Scientist: The target is TFB5, a subunit of the general transcription and DNA repair factor IIH, from Eurotiomycetidae. Where is the site?

Colleague: It spans part of a helix, neighbouring strands and loops. Every structure and binding effect here comes from computation, not experiment.

Scientist: The target reads: MPRAVRGVLIECDPSVKAIILKYDEERHDYIVEDLDDDRHLVIKESQLQNLKARLGKELDDKVMQPDESESE

The starting antibody Fv reads: VH: QVQLQQPGAELVKPGASVKLSCKASGYTSDSSSAHWVKQRPGRGLEWIGRIGAAMGVTKYNEKFKSKATLTVDKPSSTAYMQLSSLTSEDSAVYYCARGNWRPPRAFQYWGQGTTVTVSS VL: QAVVTQESALTTSPGETVTLTCRSSTGAVTTSNEANWVQEKPDHLFTGLIGGTSNRVPGVPARFSGSLIGNKAALTITGAQTEDEAIYFCALRYDGDLVFGGGTKLTVL

Predicted complex (target, then binder):
Amino acid sequence: MPRAVRGVLIECDPSVKAIILKYDEERHDYIVEDLDDDRHLVIKESQLQNLKARLGKELDDKVMQPDESESE
Amino acid sequence: QVQLQQPGAELVKPGASVKLSCKASGYTSDSSSAHWVKQRPGRGLEWIGRIGAAMGVTKYNEKFKSKATLTVDKPSSTAYMQLSSLTSEDSAVYYCARGNWRPPRAFQYWGQGTTVTVSS
Amino acid sequence: QAVVTQESALTTSPGETVTLTCRSSTGAVTTSNEANWVQEKPDHLFTGLIGGTSNRVPGVPARFSGSLIGNKAALTITGAQTEDEAIYFCALRYDGDLVFGGGTKLTVL
Repeated sequence: MPRAVRGVLIECDPSVKAIILKYDEERHDYIVEDLDDDRHLVIKESQLQNLKARLGKELDDKVMQPDESESE
Repeated sequence: QVQLQQPGAELVKPGASVKLSCKASGYTSDSSSAHWVKQRPGRGLEWIGRIGAAMGVTKYNEKFKSKATLTVDKPSSTAYMQLSSLTSEDSAVYYCARGNWRPPRAFQYWGQGTTVTVSS
Repeated sequence: QAVVTQESALTTSPGETVTLTCRSSTGAVTTSNEANWVQEKPDHLFTGLIGGTSNRVPGVPARFSGSLIGNKAALTITGAQTEDEAIYFCALRYDGDLVFGGGTKLTVL
């Protein structure tokens, strides 16, 4: 029988950690452990790809916002 | 419902090391951490560090980084703290406490403490 | 580094409301400091009361509440009882580090 959730320790900027914590509030799907600092989380291994994809989409949306191209 | 078991006392010589244990009984969540706290008379409480139950990731109070080493044995639900190069300043009561990073985010469970006496 | 300061002693009477405070040397205490309150009774009996500023540990009597008041964390006992005579410690979190206050001896007469 499966015994334990496998986790992956990640280091990320505090703003990225805040986003992951927000995602996790929905169903507690991503996080095995919050290390109580501002840069680390232990993520469920089975959810790591999903988390990366979701983060990538949100960050791409922020980079592509038109107001960031205020030229001039 | 959760109980933390610590040995009552350890008598050790200066220069030696001691390994203190903290065994959790009852159900414990992978979202908990074992914290270690030092109490000396008149000195209040000092946080030594913590170790996460899931992957054994540690964080230490800088004051104790060269003194304490935290480990966990997940199958036995036992956390350990090794104190090295003991001096009389290390004579104290040492508690383990269980913290949880999910609400209530409190030190909900406490061991009864191990009294460490360093004497020549 | 950061110093956490509490009243050294307070006296109250059964039925009275008493508030214990927890000050940070670094500035105003906020929810990011995740104030914790712990009770010590004789023979090293420690009990967690409050975490995350205001979250009561299950089983802790409702007369205990945590809050932020002014620039400090606060533990309020509404309707103190004689068994509440104890030493109360707060701890504040600073980027994963914890710092305990010196403790407040509460006497209930």

Numbering is sequential along each chain. HC and LC mark the antibody's heavy and light chains, and unmarked residues are the target's. Is predicted binding diminished with LC p.Arg93Lys + p.Gly96Leu?

Colleague: Yes, diminished. Neither the start nor this CDR-L3 variant docks convincingly, so contacts cannot explain it. We keep the start.

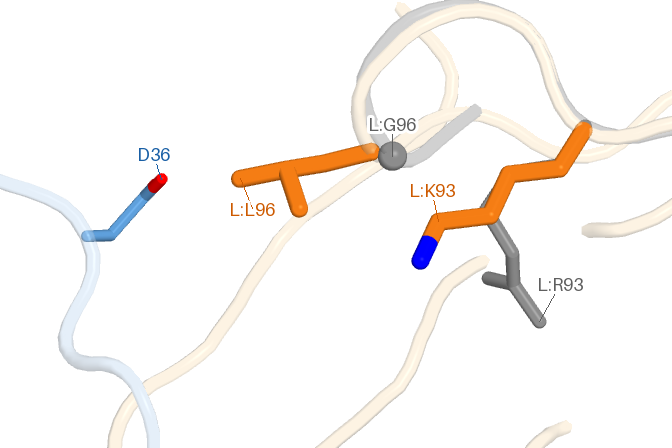
LC p.Arg93Lys + p.Gly96Leu near Asp36, with the old binder overlaid on the new pose, old side chains gray, new ones orange and target residues blue. In every panel, a dashed line is a polar contact in that particular model; the description keeps to bonds found in a majority of the models.

Scientist: Is HC p.Gly52Ala + p.Arg105Trp with LC p.Asp95Phe modelled as tighter or looser than the start?

Colleague: Looser. These replacements span CDR-H2, CDR-H3 and CDR-L3, but there is still no reliable pose to interpret.

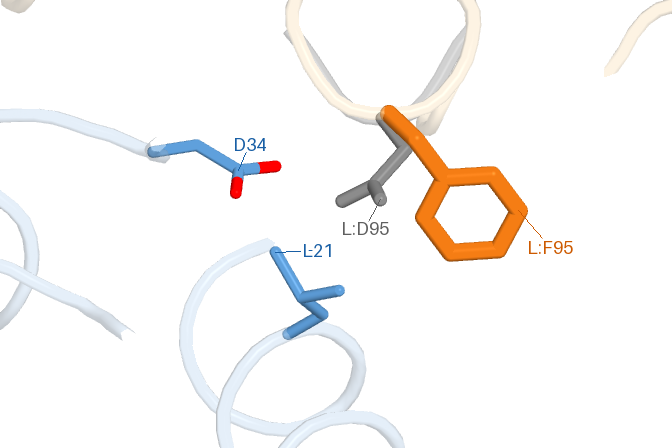
LC p.Asp95Phe near Leu21 and Asp34, with the old binder overlaid on the new pose.

Scientist: Should HC p.Val57Met + p.Trp101Phe be a stronger binder or a weaker one?

Colleague: Stronger, by prediction, and a defined pose emerges. HC Met57 in CDR-H2 lies against Glu33 and Leu35, its backbone hydrogen-bonding to Glu33. HC Phe101 in CDR-H3 covers Ile31 through Asp34. Either replacement could be responsible, and both enter the best design so far.

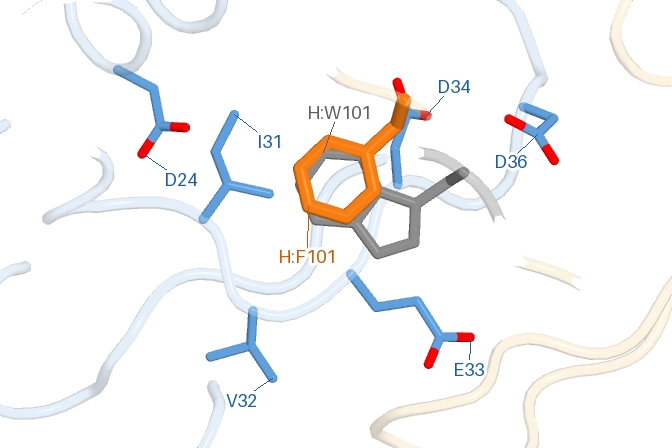
HC p.Trp101Phe beside Asp24, Ile31 through Asp34, and Asp36.

Scientist: Which way does computed affinity move with HC p.Ser33Leu?

Colleague: Downward. The CDR-H1 serine grazes Asp36, and with leucine the pose becomes uncertain. A greasy side chain probably suits that carboxylate poorly.

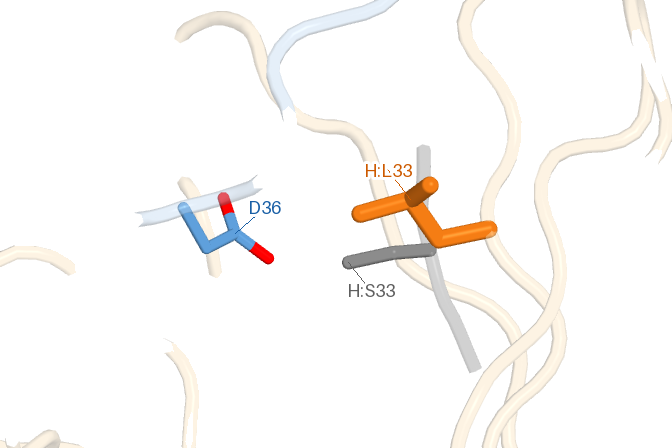
HC p.Ser33Leu near Asp36.

Scientist: Does HC p.Met57Tyr diminish predicted binding?

Colleague: No, it enhances it. Tyrosine preserves methionine's contacts and also reaches Leu9 and Val42. Its broad ring seems to cover this hydrophobic patch more fully, and we carry it forward.

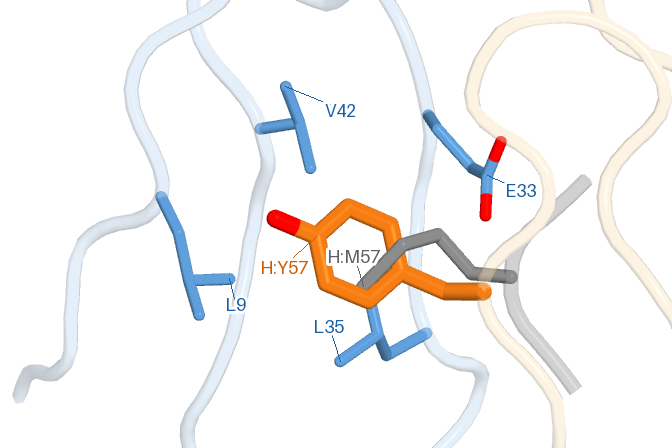
HC p.Met57Tyr among Leu9, Glu33, Leu35 and Val42.

Scientist: Against the best design so far, is HC p.Met55Tyr tighter or looser?

Colleague: Looser in the model. This CDR-H2 methionine nestles against Val32, Glu33 and Val42. Tyrosine adds hydrogen bonds to the Val5 and Gly7 backbone but no longer rests against Glu33. The ring may fit awkwardly despite its new bonds.

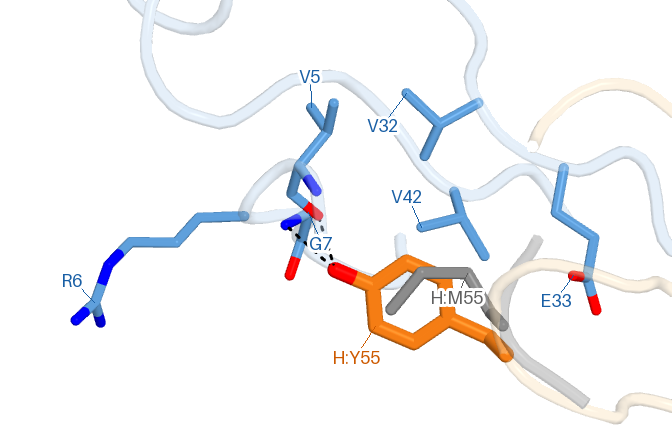
HC p.Met55Tyr beside Val5 through Gly7, Val32, Glu33 and Val42.

Scientist: Is HC p.Ala54Leu predicted to be stronger or weaker?

Colleague: Weaker. Alanine only brushes Val32 and Glu33. Leucine settles onto Val32, but HC Tyr57 loses its backbone hydrogen bond to Glu33, suggesting that the bulk displaces CDR-H2.

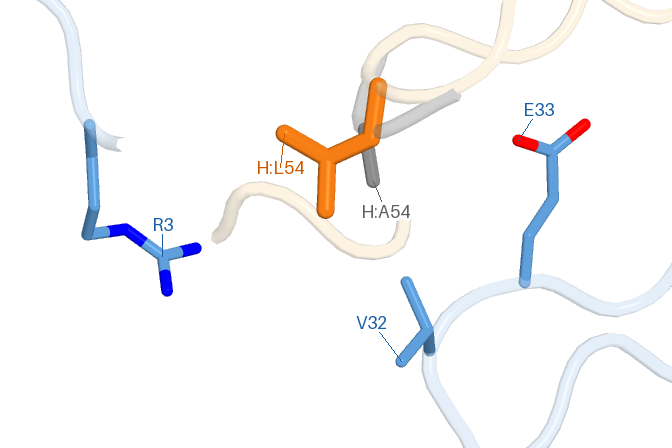
HC p.Ala54Leu near Arg3, Val32 and Glu33.

Scientist: Where does HC p.Gly52Phe take the expected affinity?

Colleague: Sharply downward. The glycine sits just by Glu33, and phenylalanine leaves no dependable pose. There is probably no room for a ring.

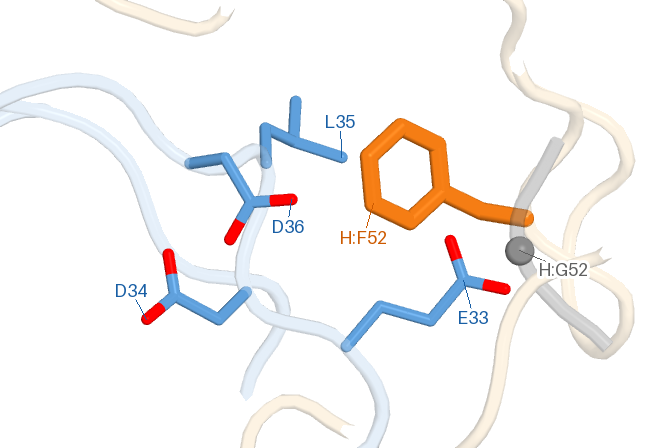
HC p.Gly52Phe beside Glu33 through Asp36.

Scientist: Is modelled binding diminished with HC p.Phe101Ile?

Colleague: Yes. Of the stretch phenylalanine covers, isoleucine holds only Ile31. HC Arg50 gains a bond to the Leu35 backbone but loses its Glu33 salt bridge, and other contacts with Glu33 and Glu25 go. A flat ring apparently spans this surface better than a branched chain.

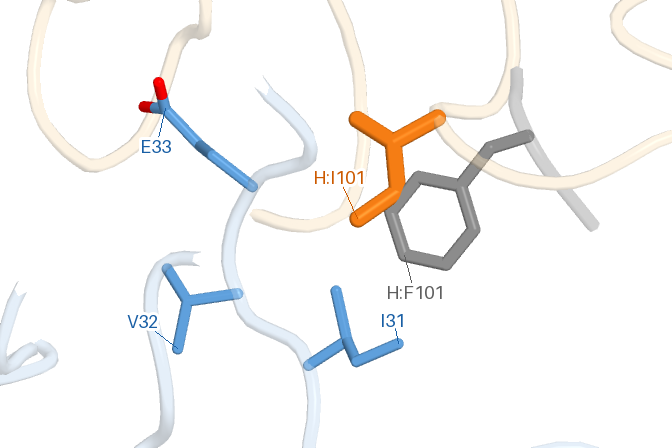
HC p.Phe101Ile beside Ile31, Val32 and Glu33, with the old binder overlaid on the new pose.

Scientist: Is HC p.Gly52Asp with LC p.Arg93Leu + p.Asp95Ser tighter or looser?

Colleague: Far looser by prediction, with no trustworthy pose. Previously, LC Arg93 hydrogen-bonds to the Asp36 backbone, and LC Asp95 to that of Asp38 despite nearby like charges. Losing those bonds could hurt, as could placing an acid beside Glu33.

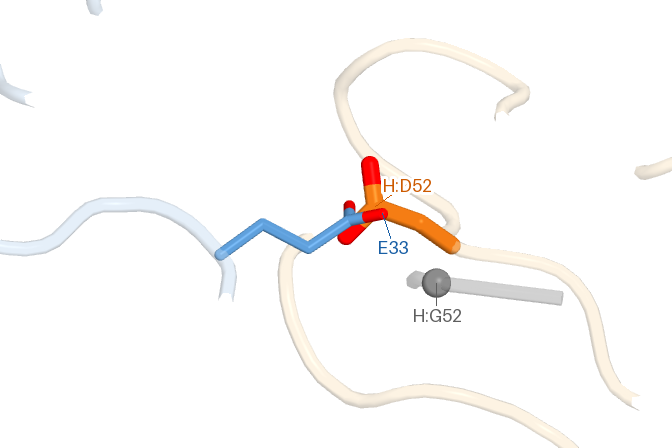
HC p.Gly52Asp near Glu33, with the variant overlaid on the earlier design's pose.

Scientist: Does HC p.Ser33Lys + p.Arg50Lys compute as stronger or weaker?

Colleague: Weaker. HC Arg50 in CDR-H2 bridges to Glu33 and Asp36, bonds to the Asp34 backbone and leans on Leu35. Both lysines pair with Asp36, and HC Lys33 takes over the Asp34 bond, but neither replaces the other contacts. LC Asp95 also lets go of Asp38. Charge alone seems insufficient.

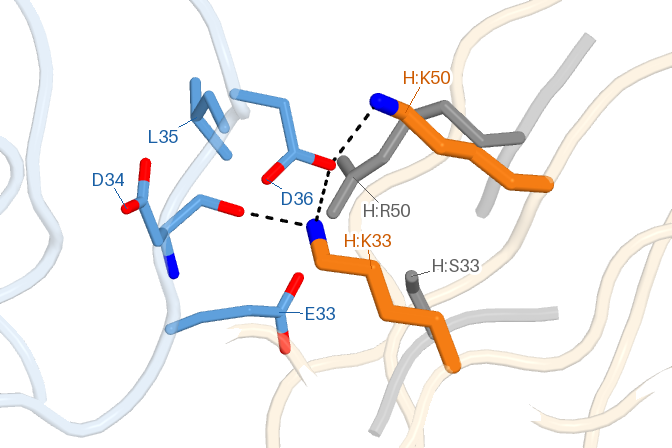
HC p.Ser33Lys + p.Arg50Lys beside Glu33 through Asp36.

Scientist: How does predicted affinity move with HC p.Arg50Asn + p.Tyr57Leu + p.Arg102Tyr?

Colleague: Far downward, and the docking becomes unreliable. This removes the HC Arg50 network, the ring over the hydrophobic patch, and HC Arg102, which pairs with Asp24, rests on His28 and bonds to the Ile31 backbone. The step cannot separate those losses.

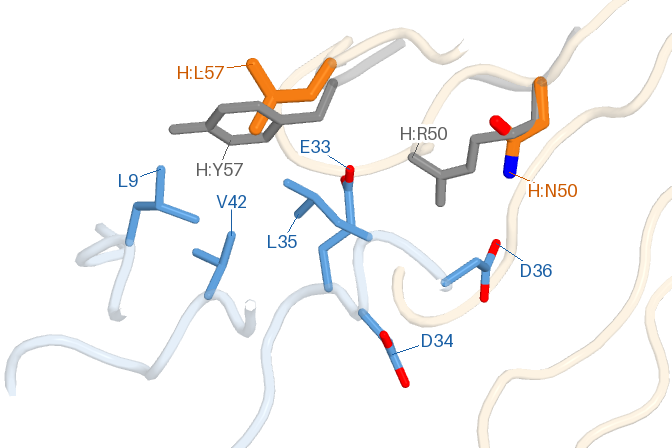
HC p.Arg50Asn + p.Tyr57Leu near Leu9, Glu33 through Asp36, and Val42, with the variant overlaid on the earlier design's pose.

Scientist: Is binding diminished with HC p.Phe101His + p.Arg102Lys and LC p.Gly96Arg?

Colleague: Greatly, the model says, and no clear pose survives. Histidine is more polar than phenylalanine, lysine has fewer hydrogen-bond donors than arginine, and LC Gly96 normally meets Asp36 backbone to backbone, where a side chain might intrude. Any of these could matter.

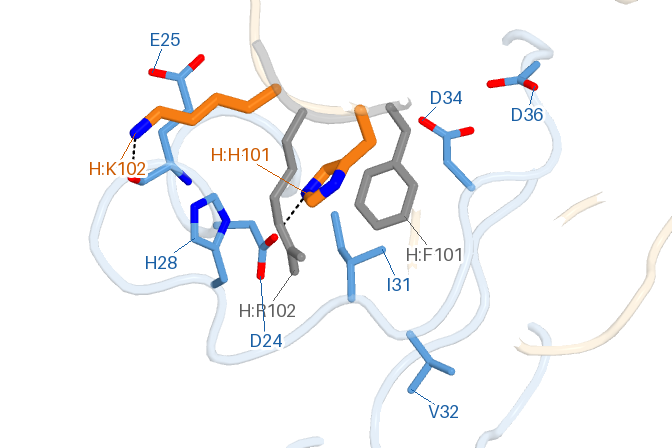
HC p.Phe101His + p.Arg102Lys near Asp24, Glu25, His28, Ile31, Val32, Asp34 and Asp36.

Scientist: Is HC p.Arg50Met expected to be tighter or looser?

Colleague: Much looser, without a credible pose. Methionine is long but cannot form arginine's salt bridges or donate its side-chain hydrogen bonds, so that polar tip appears central.

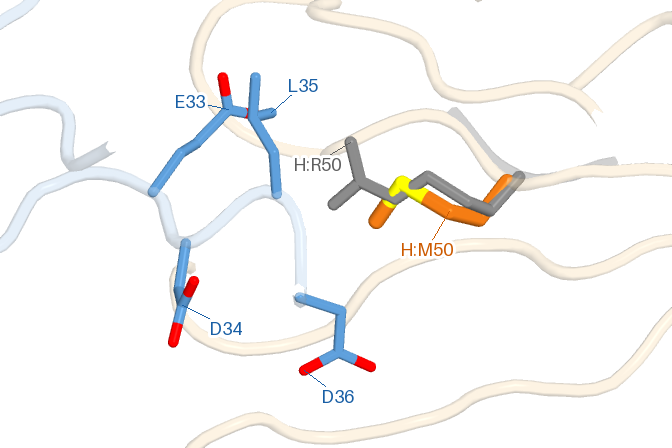
HC p.Arg50Met beside Glu33 through Asp36.

Scientist: Is HC p.Ala53Ile + p.Gly99Arg stronger or weaker?

Colleague: A stronger predicted binder, and now the best design so far. HC Ile53 skims Glu33, as alanine does. In CDR-H3, where glycine has no lasting contact, HC Arg99 forms a salt bridge with Asp36. HC Ser33 and HC His35 also hydrogen-bond to Asp36, though HC Arg50 gives up its Glu33 bridge. The added charge plausibly helps, but it is not tested alone.

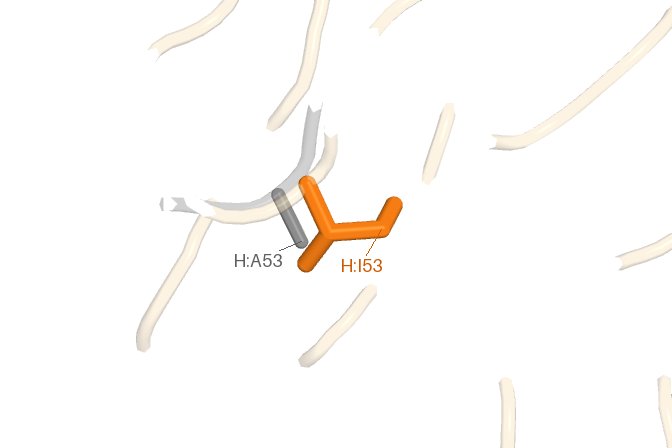
HC p.Ala53Ile, with no target residue close enough to draw.

Scientist: Which way does HC p.Asp30Thr move computed affinity?

Colleague: It stays about level. Either residue at this CDR-H1 position merely grazes Val32. HC His35 loses its Asp36 bond and LC Arg93 its packing against Asp37, at no evident cost. We keep the aspartate.

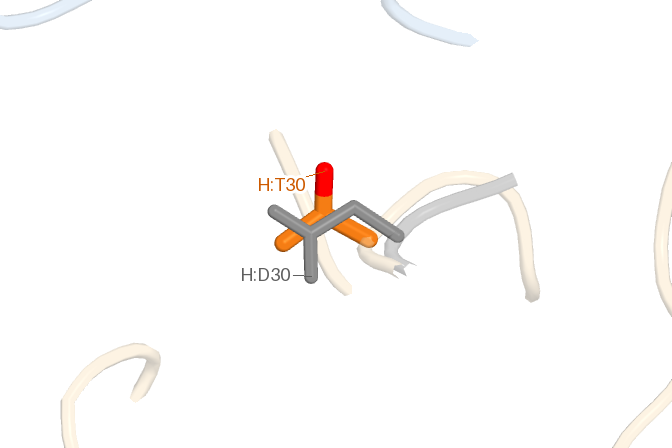
HC p.Asp30Thr, with no target residue close enough to draw.

Scientist: Is predicted binding diminished with HC p.Ser32Tyr + p.Met55Val and LC p.Glu34Tyr?

Colleague: No, it is enhanced, and all three stay. HC Tyr32, like serine, makes no steady contact. HC Val55 keeps Glu33 but relinquishes Val32 and Val42. LC Tyr34 brushes Leu21, replacing a CDR-L1 acid that has no steady partner. HC Arg105 gains a salt bridge with Glu25, while HC Ser33 and HC His35 release Asp36. Less negative charge may suit this acidic site, but the cause is unresolved.

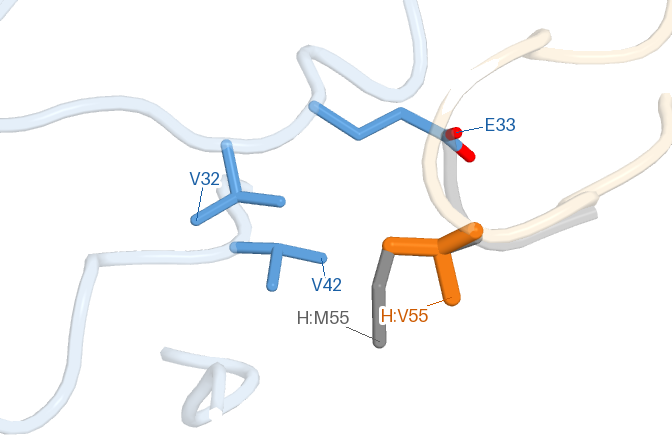
HC p.Met55Val beside Val32, Glu33 and Val42.

Scientist: Which design is best overall?

Colleague: That one, predicted to bind far better than the start, with a confidently modelled interface: VH: QVQLQQPGAELVKPGASVKLSCKASGYTSDSYSAHWVKQRPGRGLEWIGRIGIAVGYTKYNEKFKSKATLTVDKPSSTAYMQLSSLTSEDSAVYYCARRNFRPPRAFQYWGQGTTVTVSS VL: QAVVTQESALTTSPGETVTLTCRSSTGAVTTSNYANWVQEKPDHLFTGLIGGTSNRVPGVPARFSGSLIGNKAALTITGAQTEDEAIYFCALRYDGDLVFGGGTKLTVL

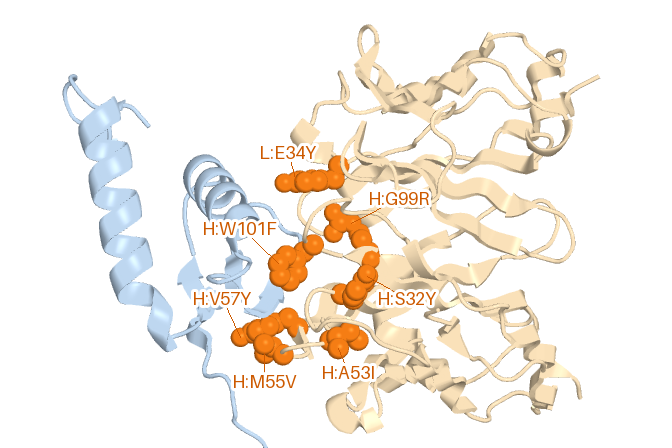
The final complex, with the target pale blue, the binder pale orange and side chains differing from the start as orange spheres.

Scientist: What does this target want from a binder?

Colleague: The predictions favor arginines facing its acids: HC Arg50 and HC Arg99 at Asp36, HC Arg102 at Asp24, HC Arg105 at Glu25 and LC Arg93 at Asp38. Only HC Arg50 is tested by a lone replacement. They also favor aromatic rings, with HC Tyr57 over Leu9, Leu35 and Val42, and HC Phe101 along Ile31 through Asp34. Backbone hydrogen bonds complete the interface, from CDR-H2 to Glu33 and from LC Gly96 to Asp36.

They argue against enlarging HC Gly52, putting leucine at HC 33 or HC 54, putting tyrosine at HC 55, or giving up HC Arg50 or the ring of HC Phe101. An extra contact seems worthwhile only when the surrounding fit holds.